Reshaping a nanobody against the UPF0102 protein DFP95_101502

An arginine stands out at this site on the UPF0102 protein DFP95_101502. It sits on a strand beside a helix, offering a binder both its backbone and its long, charged side chain.

The target sequence is MGEDSSYRLSPSPASAKNSRAAVGKAGEEVAAAHLLQSGYSVEARNWRCRSGEIDLIALDGTTLVVVEVRSRTNPTRFGTAVEAVTPRKCRQVRELATIYLKQRGNAPRSIRFDVVAVTFRDDGSVMEIKHIEGAF

The starting nanobody is QVQLQESGGGLVQAGGSLRLSCVASGRTLEDALNVWFRQAPGKERKFVAAIAGTVILYAESVKGRFTISRDNAKNTVHLQMNSLKPEDTAVYYCHSLALGKYNQYWGKGTQVTVSS

Folding the sequences together gives this model.
Amino acid sequence: MGEDSSYRLSPSPASAKNSRAAVGKAGEEVAAAHLLQSGYSVEARNWRCRSGEIDLIALDGTTLVVVEVRSRTNPTRFGTAVEAVTPRKCRQVRELATIYLKQRGNAPRSIRFDVVAVTFRDDGSVMEIKHIEGAF
Amino acid sequence: QVQLQESGGGLVQAGGSLRLSCVASGRTLEDALNVWFRQAPGKERKFVAAIAGTVILYAESVKGRFTISRDNAKNTVHLQMNSLKPEDTAVYYCHSLALGKYNQYWGKGTQVTVSS
Repeated sequence: MGEDSSYRLSPSPASAKNSRAAVGKAGEEVAAAHLLQSGYSVEARNWRCRSGEIDLIALDGTTLVVVEVRSRTNPTRFGTAVEAVTPRKCRQVRELATIYLKQRGNAPRSIRFDVVAVTFRDDGSVMEIKHIEGAF
Repeated sequence: QVQLQESGGGLVQAGGSLRLSCVASGRTLEDALNVWFRQAPGKERKFVAAIAGTVILYAESVKGRFTISRDNAKNTVHLQMNSLKPEDTAVYYCHSLALGKYNQYWGKGTQVTVSS
């Protein structure tokens, strides 16, 4: 009888294209484009230091916006809390932002922490972008 | 140093088409987020379209009429503009954002004028 569903579990080009790393990279690209479309300027993409990485750093006028990007494929049956960020991640991102500000040399008038959650369809197209300002 | 040069602008009647090109020197466009903006006289620059990897995004006002693409061999980003309207009249700017801090560049712009 035909091979079913067990999906063979063997690696395939499709699984490589939908890997968690590839989805994450695509989500960060979508988020950056979304910010530009929304009138932000983007100051840094994938800013790194010894303590970690910030996905995006942008300006909304005079407000410096630190953005955590969340990505997934195949939406759940109901809206999901994909935009939720754990308390540990919130603390980590805030610590990284402090390091970034020390290197920046001039203080912004304010700082905000946003989440951009990107949902992709199976074919790789963008299904939804949720931008939550002040998410943490 | 990195430079972006736009070309392909001009005067066209409504309903016509133009193809803009942005050629980069000093840095590849392949790994960057590449964006077209436009600015009408006296207005703020507005987003038109973006391409990064396989990700493409359009402003709602141009969706279905404009197509952004990248030719990595020529280090060039294109904007194919069809069904042009007088409202599309603007200076069109190429913008490129590489990964990291302060790795962003602007072209000098190319004028597009759509007559009714």

Residues are numbered sequentially along each chain, not by an antibody scheme. All structures and effects here are computed, and none has been confirmed by experiment.

The nanobody covers the target helix from Ala26 to Gln37, using Leu33 of CDR1, framework residues Phe37 and Phe47, and Ala52, Val55 and Leu57 of CDR2. Its CDR3 follows the strand, where binder Gly100 and Tyr102 form backbone-to-backbone hydrogen bonds with target Arg45 and Glu43, respectively.

The first mutant has glutamate in place of Ala52 in CDR2 and valine in place of Leu99 in CDR3, and predicted affinity falls sharply. The original residues rest against target Glu29 and Arg45, respectively; the mutant has no reliable pose. Repulsion between the glutamates is plausible, but the effects of the mutations cannot be separated.

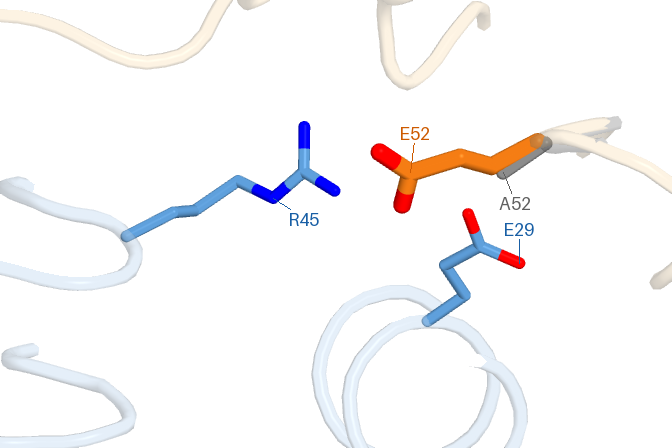
Glutamate (orange) in place of binder Ala52 (gray), laid onto the earlier design's pose, with target Glu29 and Arg45 in blue. The close-ups each come from a single predicted structure, whose polar contacts are dashed; the text goes by what most predictions agree on, which may be fewer bonds.

Isoleucine in place of Tyr102 in CDR3 is expected to hurt badly. The tyrosine lies against target Glu43 as well as pairing with its backbone, and without it the nanobody cannot be placed with confidence. A beta-branched side chain may be a poor substitute for a flat ring here.

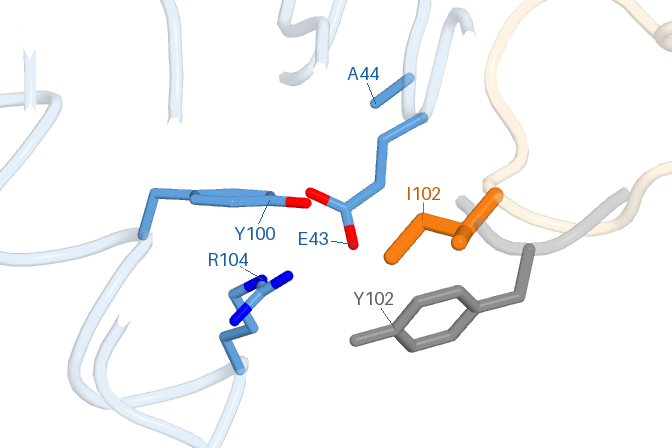
Isoleucine in place of binder Tyr102, with target Glu43, Ala44, Tyr100 and Arg104.

With asparagine in place of Val35 in CDR1 and glycine in place of Leu99 in CDR3, the nanobody greatly underperforms in silico. Val35 only grazes target Leu36, while Leu99 leans on target Arg45. No convincing complex emerges. Either a polar group in a greasy spot or the missing leucine side chain could be responsible.

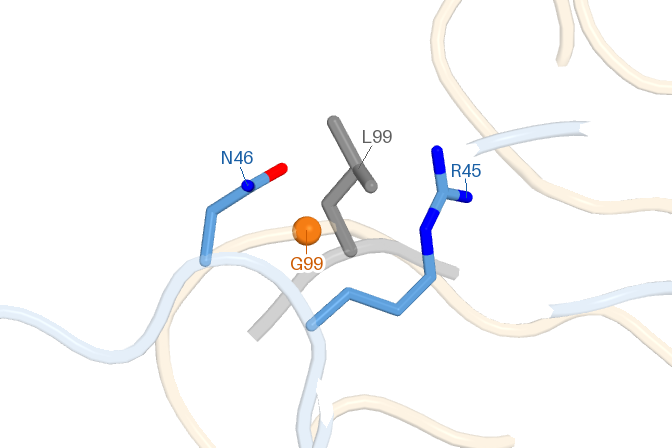
Glycine in place of binder Leu99, with target Arg45 and Asn46.

Alanine in place of Gly100 in CDR3 is computed to be strongly unfavorable. The glycine pairs with the backbone of target Arg45, and one added methyl leaves the binding mode uncertain. That pairing may require a close approach or backbone angles that only glycine allows.

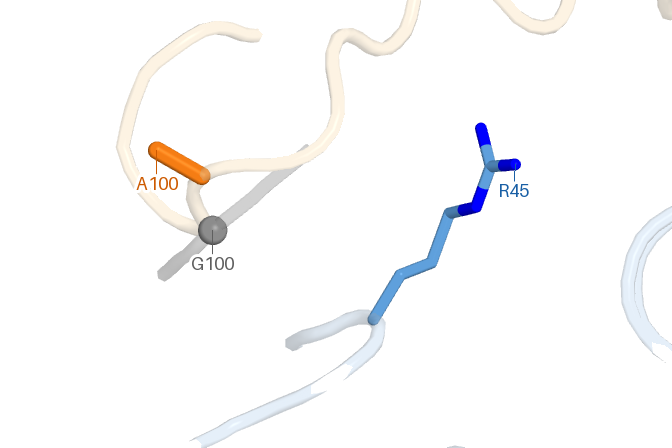
Alanine in place of binder Gly100, beside target Arg45.

Predicted affinity is lower with isoleucine in place of Leu57 in CDR2 and asparagine in place of Gln104 in CDR3. Leu57 sits against target Ala33 and Gln37, and Gln104 just reaches target Val42. Both mutations are conservative, yet the pose becomes unreliable, leaving no new contacts to explain why.

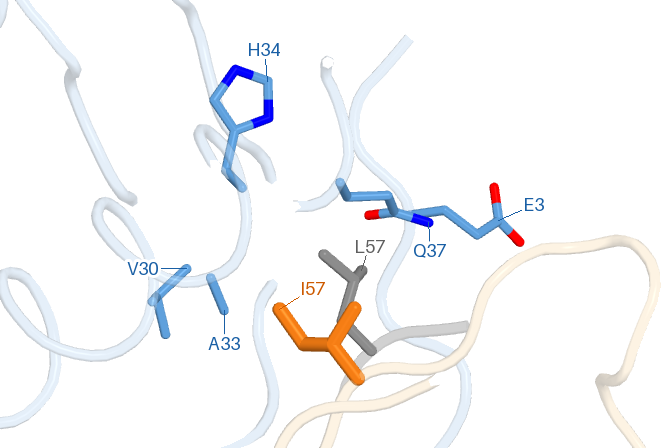
Isoleucine in place of binder Leu57, with target Val30, Ala33, His34 and Gln37.

Aspartate in place of Lys101 in CDR3 makes predicted affinity fall steeply. The lysine lies against target Trp47 and Tyr100, whereas the mutant finds no dependable placement. A short carboxylate probably covers those rings poorly and may be repelled by nearby target Glu43.

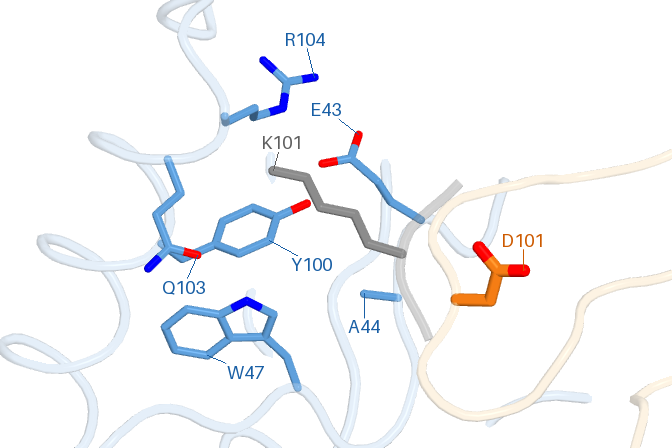
Aspartate in place of binder Lys101, with target Glu43, Trp47 and Tyr100.

The mutant with glycine in place of Ala98 in CDR3 outperforms the starting design in silico and becomes the running best. Either residue only brushes target Arg45, but neighboring binder Leu99 now also reaches target Asn46. The benefit looks indirect, as though removing the methyl lets the loop settle against the strand.

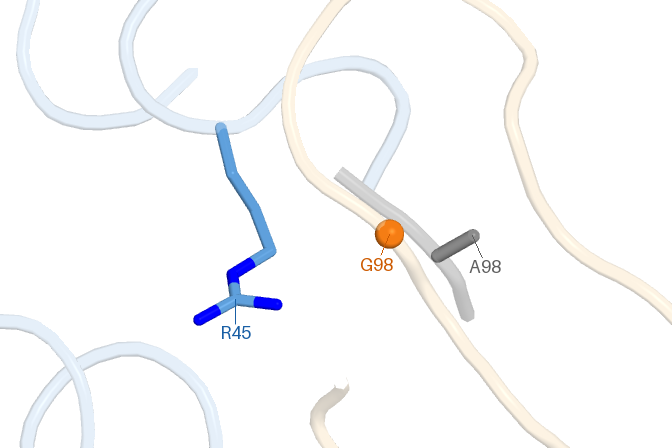
Glycine in place of binder Ala98, beside target Arg45.

Tyrosine in place of Ile56 in CDR2, together with alanine in place of Leu99 in CDR3, is expected to hurt. Ile56 skims target Ser6 and Tyr7, and the tyrosine touches target Tyr7, Arg8 and Ser10 just as lightly. Ala99 loses target Asn46 and scarcely reaches Arg45, while binder Leu33 comes off target Leu36. Lost packing is the likelier cause, though neither mutation is tested alone.

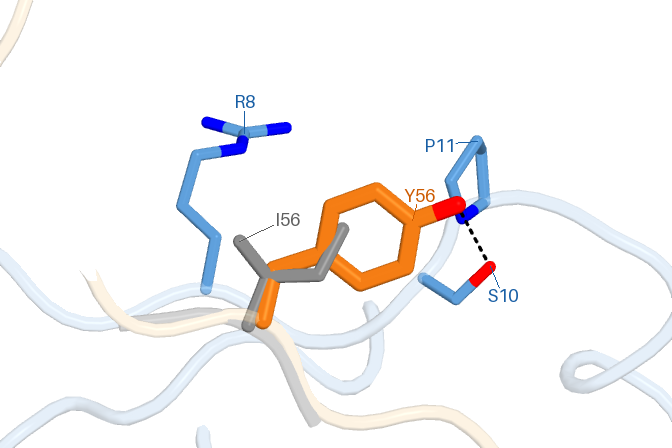
Tyrosine in place of binder Ile56, with target Arg8, Ser10 and Pro11.

Combining isoleucine in place of Leu57 in CDR2 with phenylalanine in place of Leu97 in CDR3 gives much lower predicted affinity. In the running best, Leu57 meets target Tyr7, Ala33 and Gln37, while Leu97 contacts target Val42 and makes a backbone hydrogen bond to Arg45. The mutant has no trustworthy pose. The ring may crowd the strand, but isoleucine, present in an earlier losing pair, is also suspect.

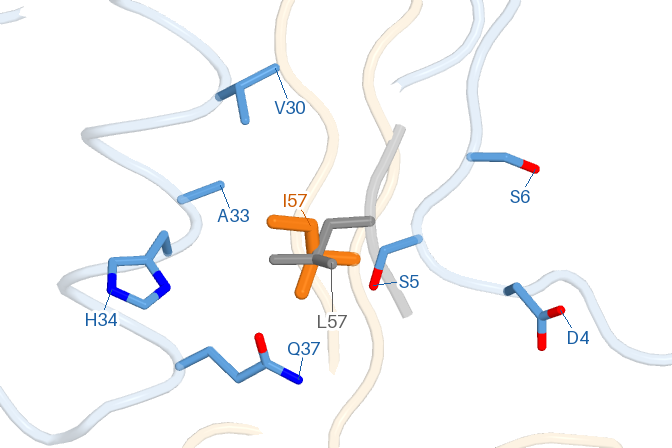
Isoleucine in place of binder Leu57, with target Ser6, Val30, Ala33, His34 and Gln37.

Tyrosine in place of Gly100 in CDR3 underperforms severely in silico. The glycine's backbone pairing with target Arg45 gives way to an unresolved binding mode. Since alanine also fares badly, the trouble is probably having any side chain here.

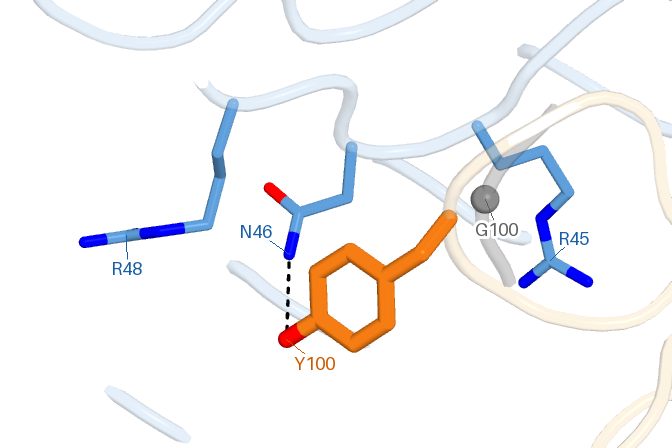
Tyrosine in place of binder Gly100, with target Arg45, Asn46 and Arg48.

In CDR1, tyrosine in place of Leu33 is computed to be unfavorable. Leucine touches target Ala32 and Leu36; tyrosine keeps Ala32 but trades Leu36 for Glu29 and Arg45. Binder Thr54 gains a backbone hydrogen bond to target Glu29, and binder Leu97 now presses on Arg45. The added contacts do not explain the decline, though leucine may simply fit the helix better.

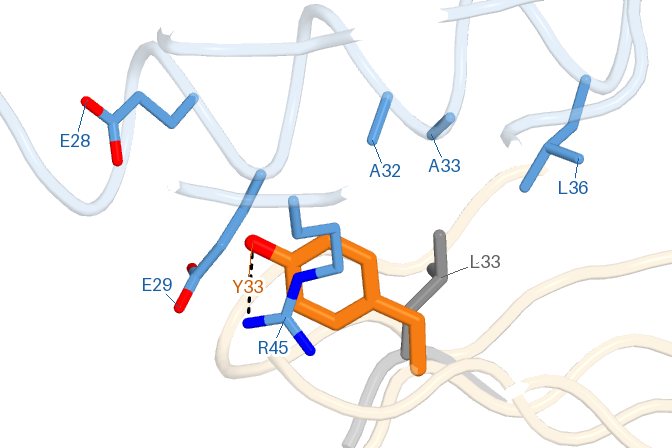
Tyrosine in place of binder Leu33, with target Glu29, Ala32, Leu36 and Arg45.

Predicted affinity falls a long way with threonine in place of Gly98 in CDR3. The glycine has only a glancing contact with target Arg45, yet the mutant cannot be positioned reliably. The order of glycine, then alanine, then threonine suggests that the loop needs room or flexibility here.

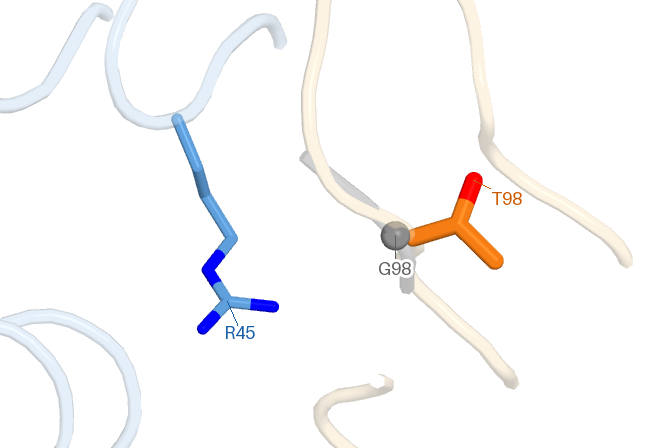
Threonine in place of binder Gly98, beside target Arg45.

With tyrosine in place of Lys101 in CDR3, predicted affinity rises sharply, and this mutation joins Gly98 in the running best. The lysine by now rests only on target Tyr100; the tyrosine keeps that contact and adds target Glu43. Binder Gln104 also gains a hydrogen bond to the backbone of target Val42. The broad ring may seat CDR3 better along the strand, outweighing the contacts that binder Leu33 and Leu57 lose with target Leu36 and Tyr7, respectively.

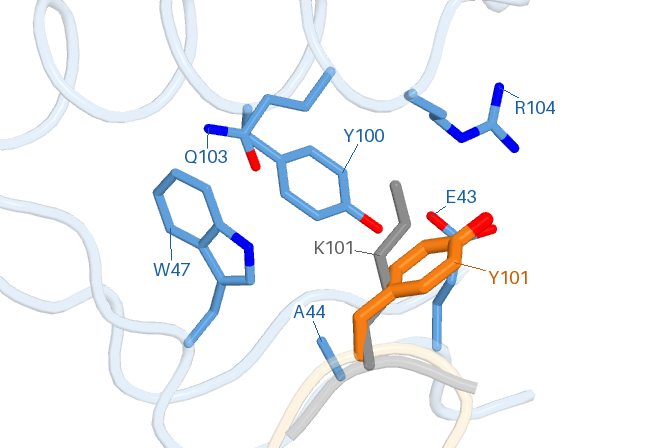
Tyrosine in place of binder Lys101, with target Glu43, Trp47 and Tyr100.

Methionine in place of Leu33 in CDR1 underperforms in silico. Leucine now contacts only target Ala32, and methionine extends to target Ala33 and Leu36, but binder Tyr101 loses target Glu43. A longer side chain on the helix may shift the nanobody at the expense of its fit along the strand.

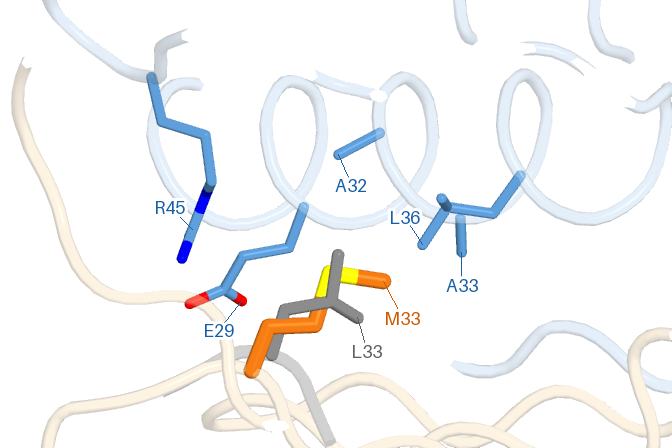
Methionine in place of binder Leu33, with target Ala32, Ala33 and Leu36.

Serine in place of Glu30 in CDR1, paired with tyrosine in place of Leu99 in CDR3, is expected to help, and both are kept. Neither glutamate nor serine makes a lasting target contact. Tyr99 lies against target Arg45 and Asn46, as the leucine does. An aromatic face suits arginine's flat, charged group, but the contact partners are unchanged and the serine may contribute too.

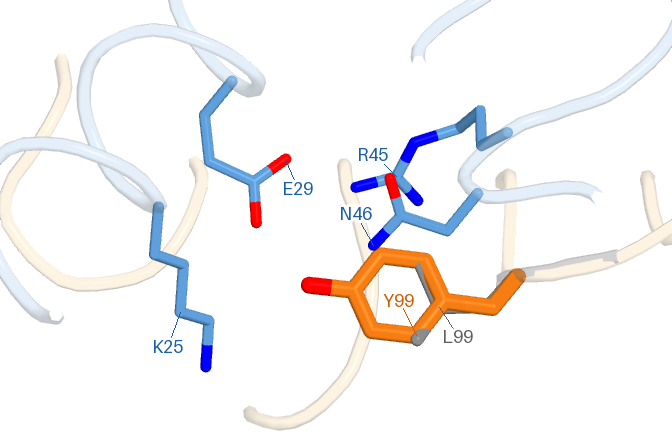
Tyrosine in place of binder Leu99, with target Lys25, Glu29, Arg45 and Asn46.

That mutant is the best overall, carrying Ser30, Gly98, Tyr99 and Tyr101. Its interface is modelled with confidence, and its predicted affinity is far higher than the starting design's.

Its sequence is QVQLQESGGGLVQAGGSLRLSCVASGRTLSDALNVWFRQAPGKERKFVAAIAGTVILYAESVKGRFTISRDNAKNTVHLQMNSLKPEDTAVYYCHSLGYGYYNQYWGKGTQVTVSS

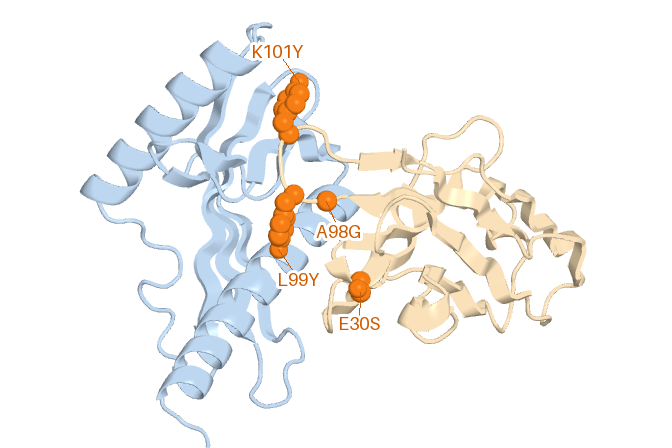
The final complex, with the target pale blue, the binder pale orange and the side chains that differ from the start as orange spheres.

The predictions favor a binder whose CDR3 pairs with the target strand. That means glycine at binder position 100, opposite target Arg45, and Tyr102 opposite target Glu43, with binder Leu97 and Gln104 holding target Val42. Glycine is also preferred at binder position 98, and tyrosine at 101, against target Glu43 and Tyr100. Binder position 99 appears to want a large side chain over target Arg45 and Asn46, though that evidence comes only from paired mutations.

On the target helix, the predictions favor retaining the binder's nonpolar Leu33, Ala52 and Leu57, alongside the untested Phe37, Phe47 and Val55. They argue against a side chain at binder position 100, threonine at 98, aspartate at 101, isoleucine at 102, and longer or bulkier residues at 33, even when those touch more of the target.